Interface substitutions in a minibinder against a bacterial thiolase C-terminal domain-containing protein

Target sequence: MPHGFHTPASWVGMFARRYMHTYGATSEDFGRVAVAVRDFAATNPNAFFYGKPITLEEHQASRWICEPLHLLDCCQESDGAVAMVITSSERARDLKAKPVFIKAAAQGVTEGQQSMTSFYRKEITGLPEMGHVAKQLWEQSRLTPKDVQSAVLYDHFSPFVLPQLEEFGFVPRGEAKDFIRAGEHARGGSLPINTNGGQLGEAYIHGMNGIAEAVRQVRGTAVNQVKNVHNMVVTAGTGVPTSGLILGDEA

Starting binder sequence (69 residues): SRYFISESDDGFVAIAELPNGDIVIVQAYKNKNRDPNDIFMDILTKFPPNDYVIDLLDEEELKEYLKNS

Predicted structure:
Amino acid sequence: MPHGFHTPASWVGMFARRYMHTYGATSEDFGRVAVAVRDFAATNPNAFFYGKPITLEEHQASRWICEPLHLLDCCQESDGAVAMVITSSERARDLKAKPVFIKAAAQGVTEGQQSMTSFYRKEITGLPEMGHVAKQLWEQSRLTPKDVQSAVLYDHFSPFVLPQLEEFGFVPRGEAKDFIRAGEHARGGSLPINTNGGQLGEAYIHGMNGIAEAVRQVRGTAVNQVKNVHNMVVTAGTGVPTSGLILGDEA
Amino acid sequence: SRYFISESDDGFVAIAELPNGDIVIVQAYKNKNRDPNDIFMDILTKFPPNDYVIDLLDEEELKEYLKNS
């Protein structure tokens, strides 16, 4: 296993096992996340897994890294590069490109403690720090989940996508598995997730590529463009640290 | 001053506040020693909603942008 993982796989496995037991999610649900993300990566020329989709059968057949995590649930070390510029809205009127506004930005939690300790707490069937991020993002932007057409949900491990859907209110608590089984997160679904291929499929560079995808989606220039994207949620980290953004095409 | 550079065996991140007030961030390769997203979010969370826009730069655009700034 590459040394580049910051979150021990055993800790992610403990979280995933508790989540499964509490809500009835299965290893196949995590696999459905991985399959959809690799489908997006397969059509993205910049993705590490360009041209390399997977099936659910392949996911389920891949070896355990740490029960219940399969190899294909885990991102791998890869290279990438991103350059961005943040400029004032006033200066943006002089720019040639369609502006993408930062409508909200928040970091999870408590000052000073950025450890993995959240995985040992009795409430480790959700992501409470990400829940705090979500609350702040909705308050700052004055948006609701139905105002969002696509999202980048941090997926360095596929099981973490499910509780993020719940923390953001895209689905009720414990119902992310049903959303995933219905394919709502996939290409052509009602809320496509990680349209660049995510950390799992495009590159594991700690979330900056997810922000780049959200800019492309709002601008209408993504390789895997979702129709009529006005607002996107972007997350990074899932325990400590954790953060989120809302990007949109109108102030 | 107005910049941060973090380097590791696998890459770097650089964040600079330019004289015109723009903030440029460049990440190349994986940076194992510092999560560049956390640094970026520390900056972004200080901005009022809707007062700022974000754009991407390819290599040529980055060179031209920095030359003119």

The site on the target, a bacterial thiolase C-terminal domain-containing protein, centres on the strand from Ala81 to Ser88. The binder's third and fourth strands pair with it, and the fourth also makes backbone hydrogen bonds to target Val100 and Ile102. The binder's first helix lies against a largely nonpolar surface that includes target Met84, Ile86, Met208, Ile211 and Leu245.

All structures and binding outcomes here come from computation rather than experiment. Each candidate is made from, and compared with, the best design so far, called the template.

1. The first candidate changes aspartate 22 to glycine, tyrosine 29 to tryptophan and leucine 56 to methionine. Binder Asp22 hydrogen-bonds to target Thr87 and forms a salt bridge with Arg91, Tyr29 rests against target Asp79, and Leu56 meets target Ala212 and Val215. For this variant, the predicted strength of binding shrinks sharply. Gly22 loses the polar links, Trp29 shifts to target Ile205 and His206, and Met56 additionally reaches target Val82 and Met84. The lost links may matter, but no substitution is isolated.

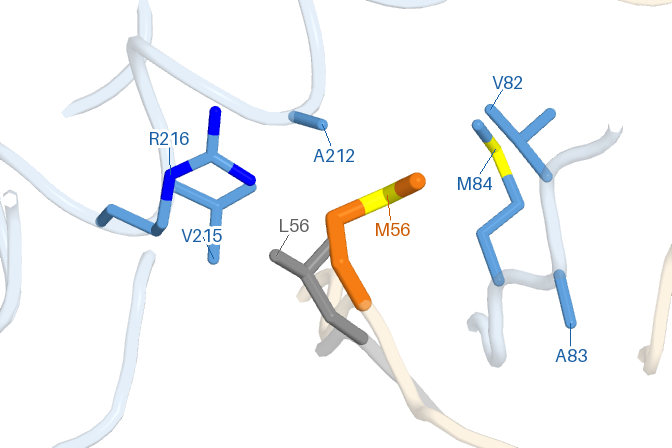
Leucine 56 (gray) to methionine (orange), with target Val82, Met84, Ala212 and Val215 in blue. Only one of the repeated predictions is pictured each time, with dashes for its possible hydrogen bonds; the text goes by what most predictions agree on, which may be fewer bonds.

2. This candidate changes aspartate 22 to glutamate, leucine 57 to tyrosine and leucine 62 to arginine. Asp22 engages target Thr87 and Arg91, Leu57 covers target Ala83 and Val85, and Leu62 grazes that alanine. Of the two, template and variant, the better predicted binder is the template. Glu22 keeps the salt bridge but loses the threonine hydrogen bond, Tyr57 keeps the leucine's partners, and Arg62 finds no steady partner. Charge alone may be insufficient at position 22, or the tyrosine may fit poorly.

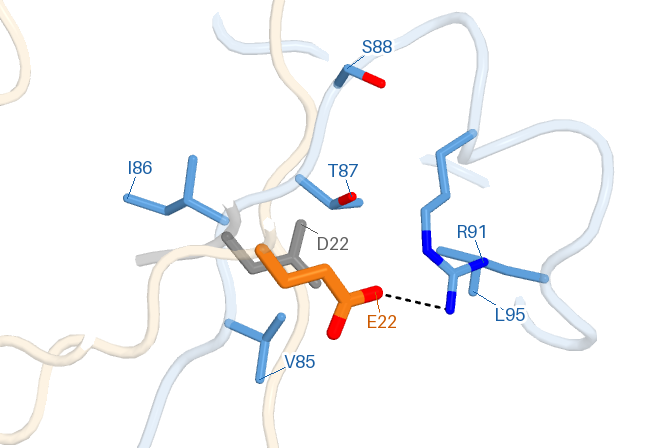
Aspartate 22 to glutamate, with target Val85, Thr87 and Arg91.

3. The substitutions are isoleucine 25 to tryptophan, methionine 41 to proline and tyrosine 52 to arginine. Ile25 contacts target Met84 and Met208; Met41 contacts target Gln107, Ser243 and Leu245; Tyr52 lies along target Ile86 to Ser88. The predicted outcome is a loss of binding. Trp25 adds target Ile211, but Pro41 only brushes target Gln107, and the packing of Arg52 narrows to target Ile86. Reduced packing is a plausible cause, and proline may also strain the binder's helix.

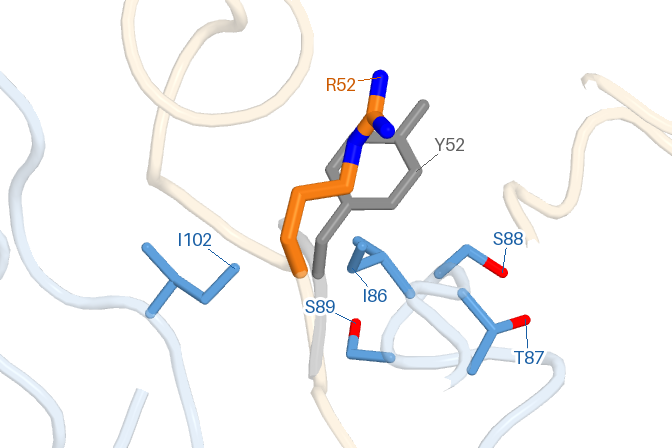
Tyrosine 52 to arginine, with target Ile86, Thr87, Ser88 and Ile102.

4. This candidate changes tyrosine 29 to leucine, aspartate 35 to alanine and tyrosine 52 to glutamine. The originals touch target Asp79, His206 and Ile86 to Ser88, respectively. Once these substitutions are made, the binder is expected to grip more loosely than the template. Leu29 moves to target Ile205, Ala35 scarcely reaches the histidine, and Gln52 leaves target Thr87 and Ser88. As in candidate 3, losing the broad ring at position 52 may contribute.

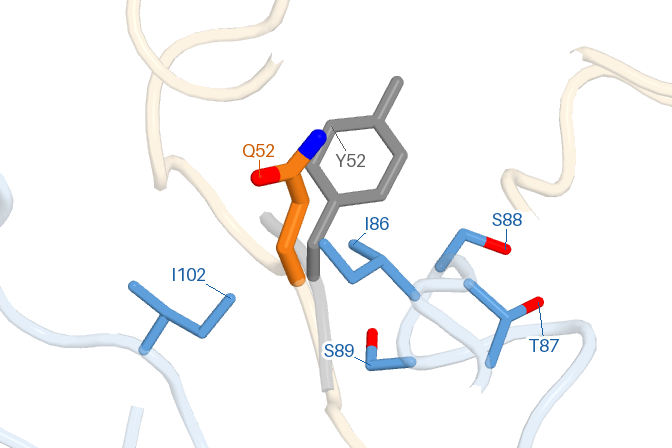
Tyrosine 52 to glutamine, with target Ile86 to Ser89 and Ile102.

5. The single substitution is lysine 30 to leucine, in a binder loop where the lysine skims target Glu77 and Ser78. The variant is predicted to bind worse. Leu30 makes only glancing contact with target Asp79. The contacts explain little, although a positive charge probably suits this acidic loop better than a hydrocarbon does.

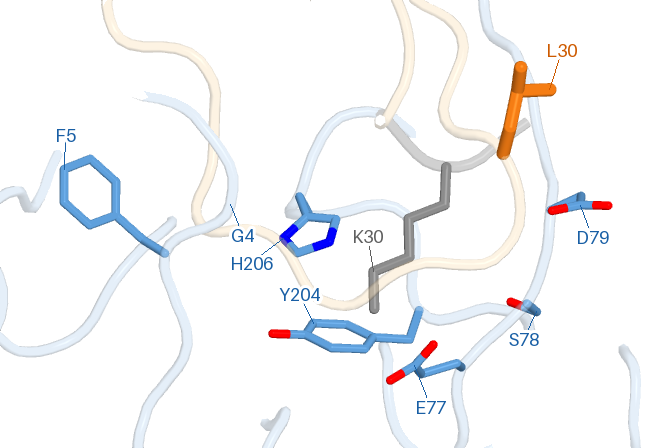
Lysine 30 to leucine, with target Glu77, Ser78 and Asp79.

6. This candidate changes isoleucine 54 to phenylalanine. From the fourth strand, Ile54 sits among target Met84, Ile86, Val100, Ile102, Val215 and Leu247. For this variant, computed binding strength falls steeply. The ring reaches target Ile211 and Leu245 but gives up packing against Val100. The pocket presumably fits a compact, branched side chain better than a bulky ring, despite the ring's wider reach.

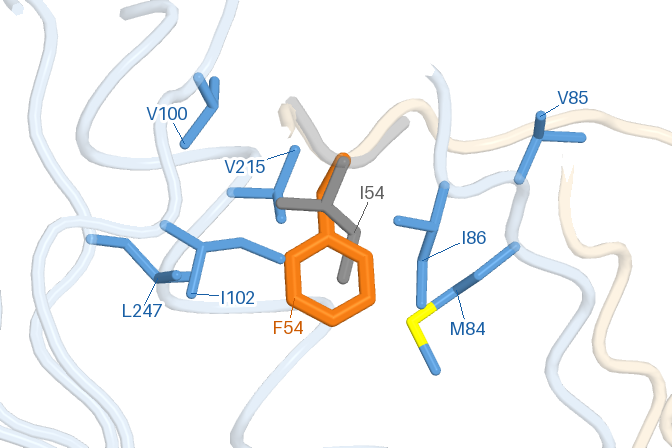
Isoleucine 54 to phenylalanine, with target Met84, Ile86, Val100, Ile102 and Val215.

7. The substitutions are aspartate 22 to glutamine, asparagine 50 to tryptophan and leucine 56 to alanine. Asp22 pairs with target Arg91, Asn50 hydrogen-bonds to target Ser89, Ile102 and Lys103, and Leu56 meets target Ala212 and Val215. Of the two designs, the template is by far the better predicted binder. The variant cannot be placed reliably on the target, so its contacts are unknown. Losing charge, a polar side chain and nonpolar bulk together may be responsible.

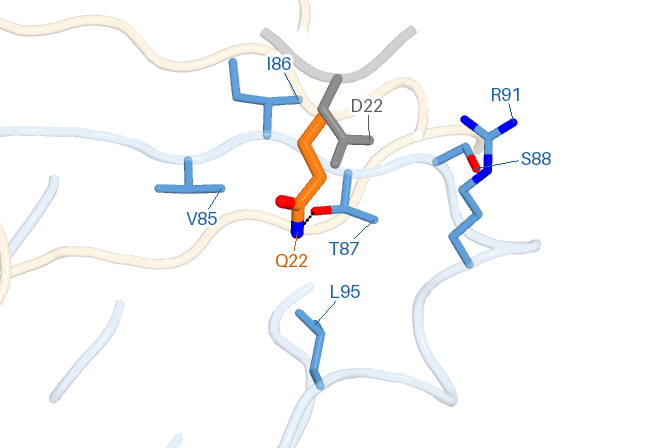
Aspartate 22 to glutamine, with target Val85, Thr87 and Arg91.

8. This candidate changes aspartate 22 to alanine, threonine 45 to asparagine and leucine 62 to lysine. Asp22 bonds to target Thr87 and Arg91, Thr45 rests on target Ala105 and Ala106, and Leu62 lightly touches target Ala83. The predicted outcome is a large loss of binding. No dependable bound arrangement emerges. Alanine cannot replace the aspartate's polar interactions, but the other substitutions may share the blame.

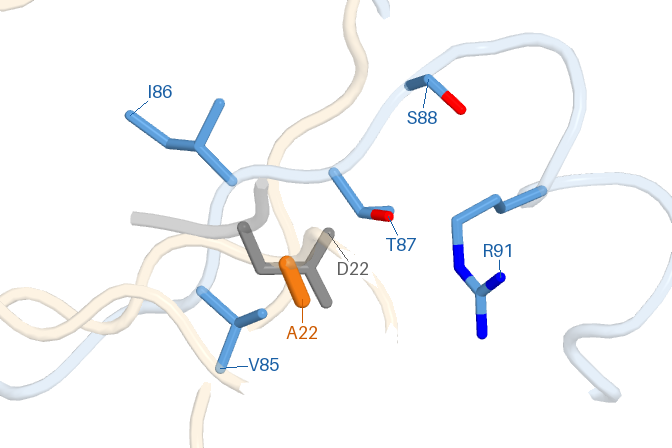
Aspartate 22 to alanine, with target Val85 to Ser88 and Arg91.

9. The substitution is proline 36 to arginine, in the binder's first helix, where the proline leans on target His206. Once it is made, the binder is expected to grip about as tightly as the template, which is retained. Arg36 has no stable target contact, suggesting that the proline's contact contributes little.

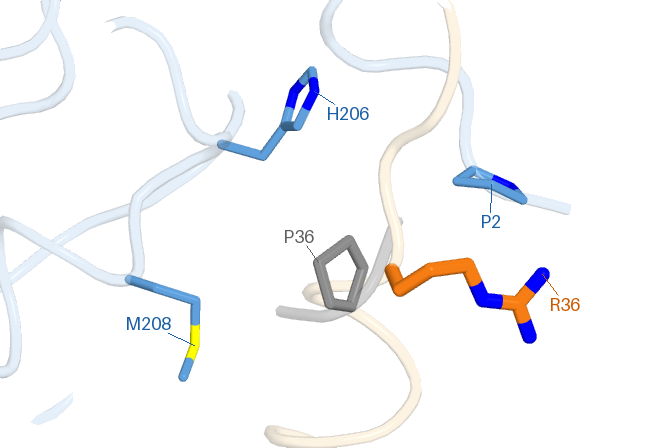
Proline 36 to arginine, with target Pro2, His206 and Met208.

10. This candidate changes valine 53 to lysine. On the fourth strand, Val53 nestles against target Thr87, Ala92, Val100 and Phe101. The variant is predicted to bind far worse. Lys53 preserves the backbone pairing but loses target Ala92 and Val100. A flexible, charged side chain probably suits this mostly nonpolar recess poorly.

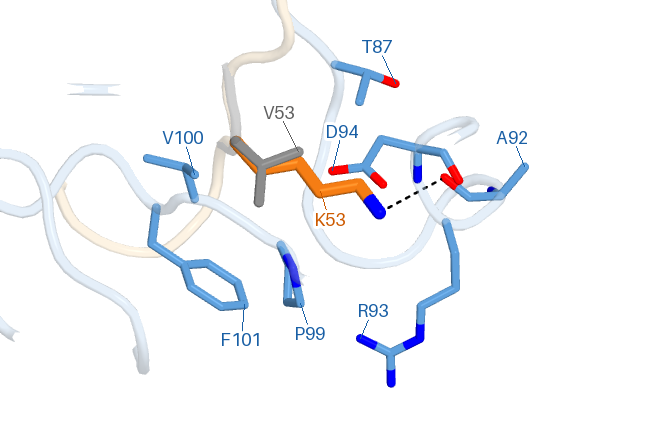
Valine 53 to lysine, with target Thr87, Ala92, Val100 and Phe101.

11. The substitution is leucine 57 to tryptophan. Leu57 pairs through its backbone with target Ala83 and lies over Ala83 and Val85. For this variant, modelled binding strength declines. Trp57 keeps the pairing but no longer covers the alanine, and binder Tyr65 loses contact with target Val85. Together with candidate 2, this suggests that aromatic bulk fits less well here than leucine.

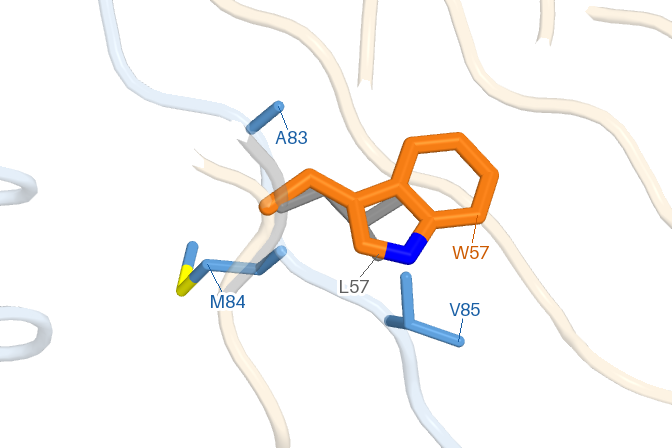
Leucine 57 to tryptophan, with target Ala83, Met84 and Val85.

12. This candidate changes aspartate 35 to serine, aspartate 42 to asparagine and valine 53 to isoleucine. Asp35 contacts target His206, Asp42 grazes target Gln107, and Val53 occupies the recess beside target Val100. Neither template nor variant is clearly the better predicted binder, so the template stays. Ser35 keeps the histidine contact, Asn42 hydrogen-bonds to the glutamine, and Ile53 adds target Ser89, Leu95 and Pro99. Isoleucine appears tolerated because it preserves valine's branched, nonpolar character, but the added contacts bring no evident net benefit.

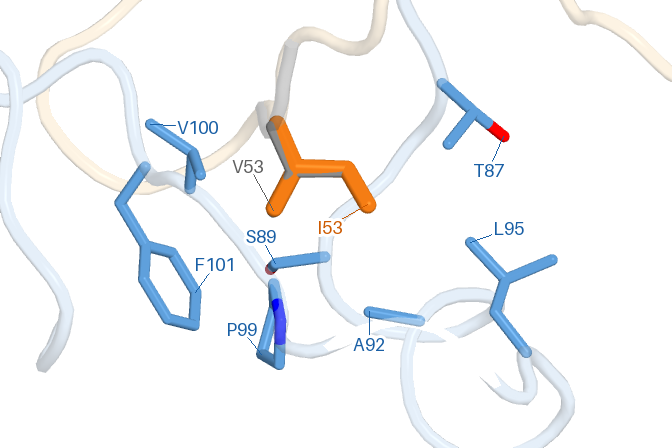
Valine 53 to isoleucine, with target Ala92, Leu95, Pro99, Val100 and Phe101.

13. The substitution is asparagine 37 to isoleucine, in the first helix, where the asparagine hydrogen-bonds to target Ser243. The predicted outcome is a gain in binding, and this candidate becomes the template. Ile37 settles against target Gly207 and Met208, while binder Asn31 gains a backbone hydrogen bond to target His206. Covering nonpolar surface apparently outweighs the lost bond to the serine.

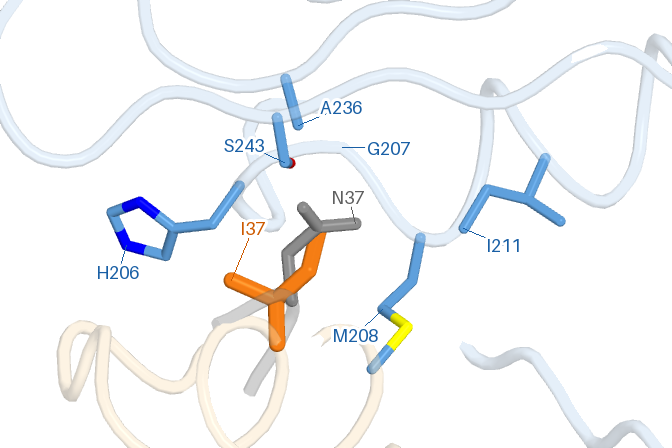
Asparagine 37 to isoleucine, with target Gly207, Met208 and Ser243.

14. With Ile37 carried forward, this candidate changes aspartate 55 to glutamate. Asp55 pairs through its backbone with target Val85 and forms a salt bridge with target Arg219. With this substitution, the binder is expected to hold about as tightly as the template, which is kept. Glu55 preserves these interactions and also touches target Leu95, so either acid seems to serve.

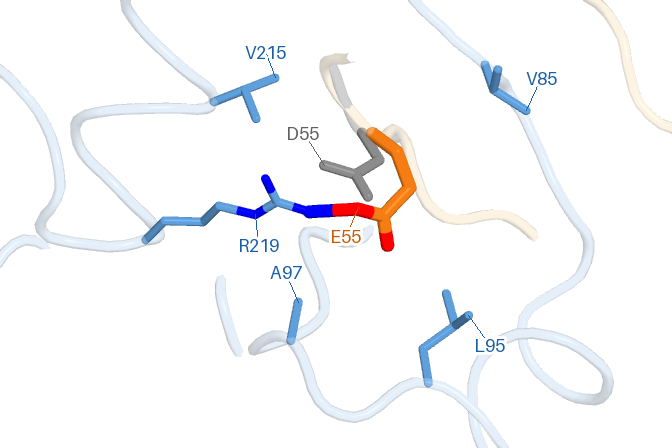
Aspartate 55 to glutamate, with target Val85, Leu95 and Arg219.

15. The substitutions are tyrosine 29 to glycine, methionine 41 to tyrosine and phenylalanine 47 to leucine. In this template, Tyr29 offers only backbone pairing with target Gly80; Met41 contacts target Gln107, Ser243 and Leu245; Phe47 rests on target Ile86. The variant is predicted to bind better and becomes the template. Gly29 keeps the pairing, and Leu47 only skims the target. Tyr41 retains target Gln107 and Ser243 and trades Leu245 for Ile211, Ala236 and Gly244. Better filling of this patch is a plausible cause, although the tyrosine is never tested alone.

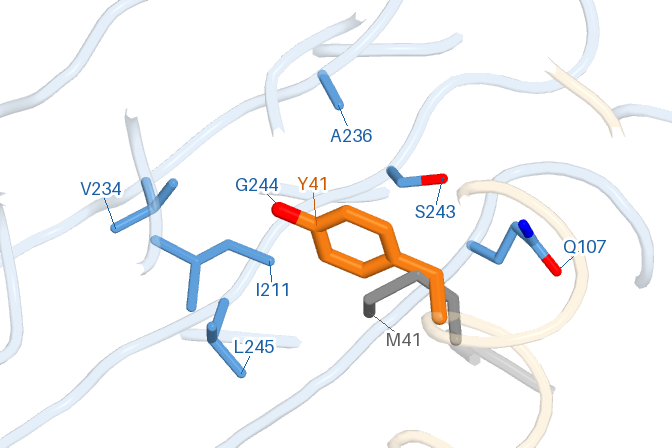
Methionine 41 to tyrosine, with target Gln107, Ile211, Ala236, Ser243 and Gly244.

The best design overall is candidate 15, which carries Gly29, Ile37, Tyr41 and Leu47. It is predicted to bind far better than the starting design, and its interface is modelled with confidence.

Final binder sequence: SRYFISESDDGFVAIAELPNGDIVIVQAGKNKNRDPIDIFYDILTKLPPNDYVIDLLDEEELKEYLKNS

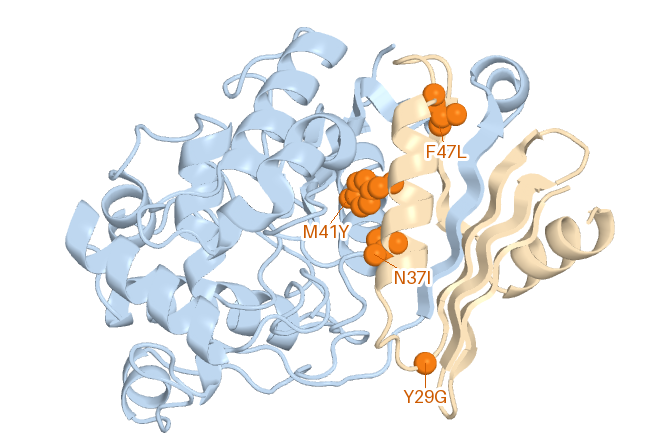
The final complex, with the target in pale blue, the binder in pale orange and the substituted side chains as orange spheres.

The predictions favor a binder that pairs its third and fourth strands with the target's sheet and supports that pairing with aliphatic side chains: valine or isoleucine at binder position 53, isoleucine at 54 and leucine at 57. They disfavor lysine at 53, aromatic rings at 54 and 57, and leucine in place of Lys30 near the target's acidic loop. Either acid at binder position 55 serves target Arg219. Binder Asp22, Tyr52 and Leu56 also seem worth keeping, although that evidence comes only from combined substitutions.

In the binder's first helix, the predictions favor nonpolar isoleucine at 37, against target Met208, while position 36 tolerates arginine. Tyrosine at 41 is favored in company with Gly29 and Leu47, whereas proline there is probably best avoided. Throughout, the fit of a side chain appears to matter more than how much of the target it touches.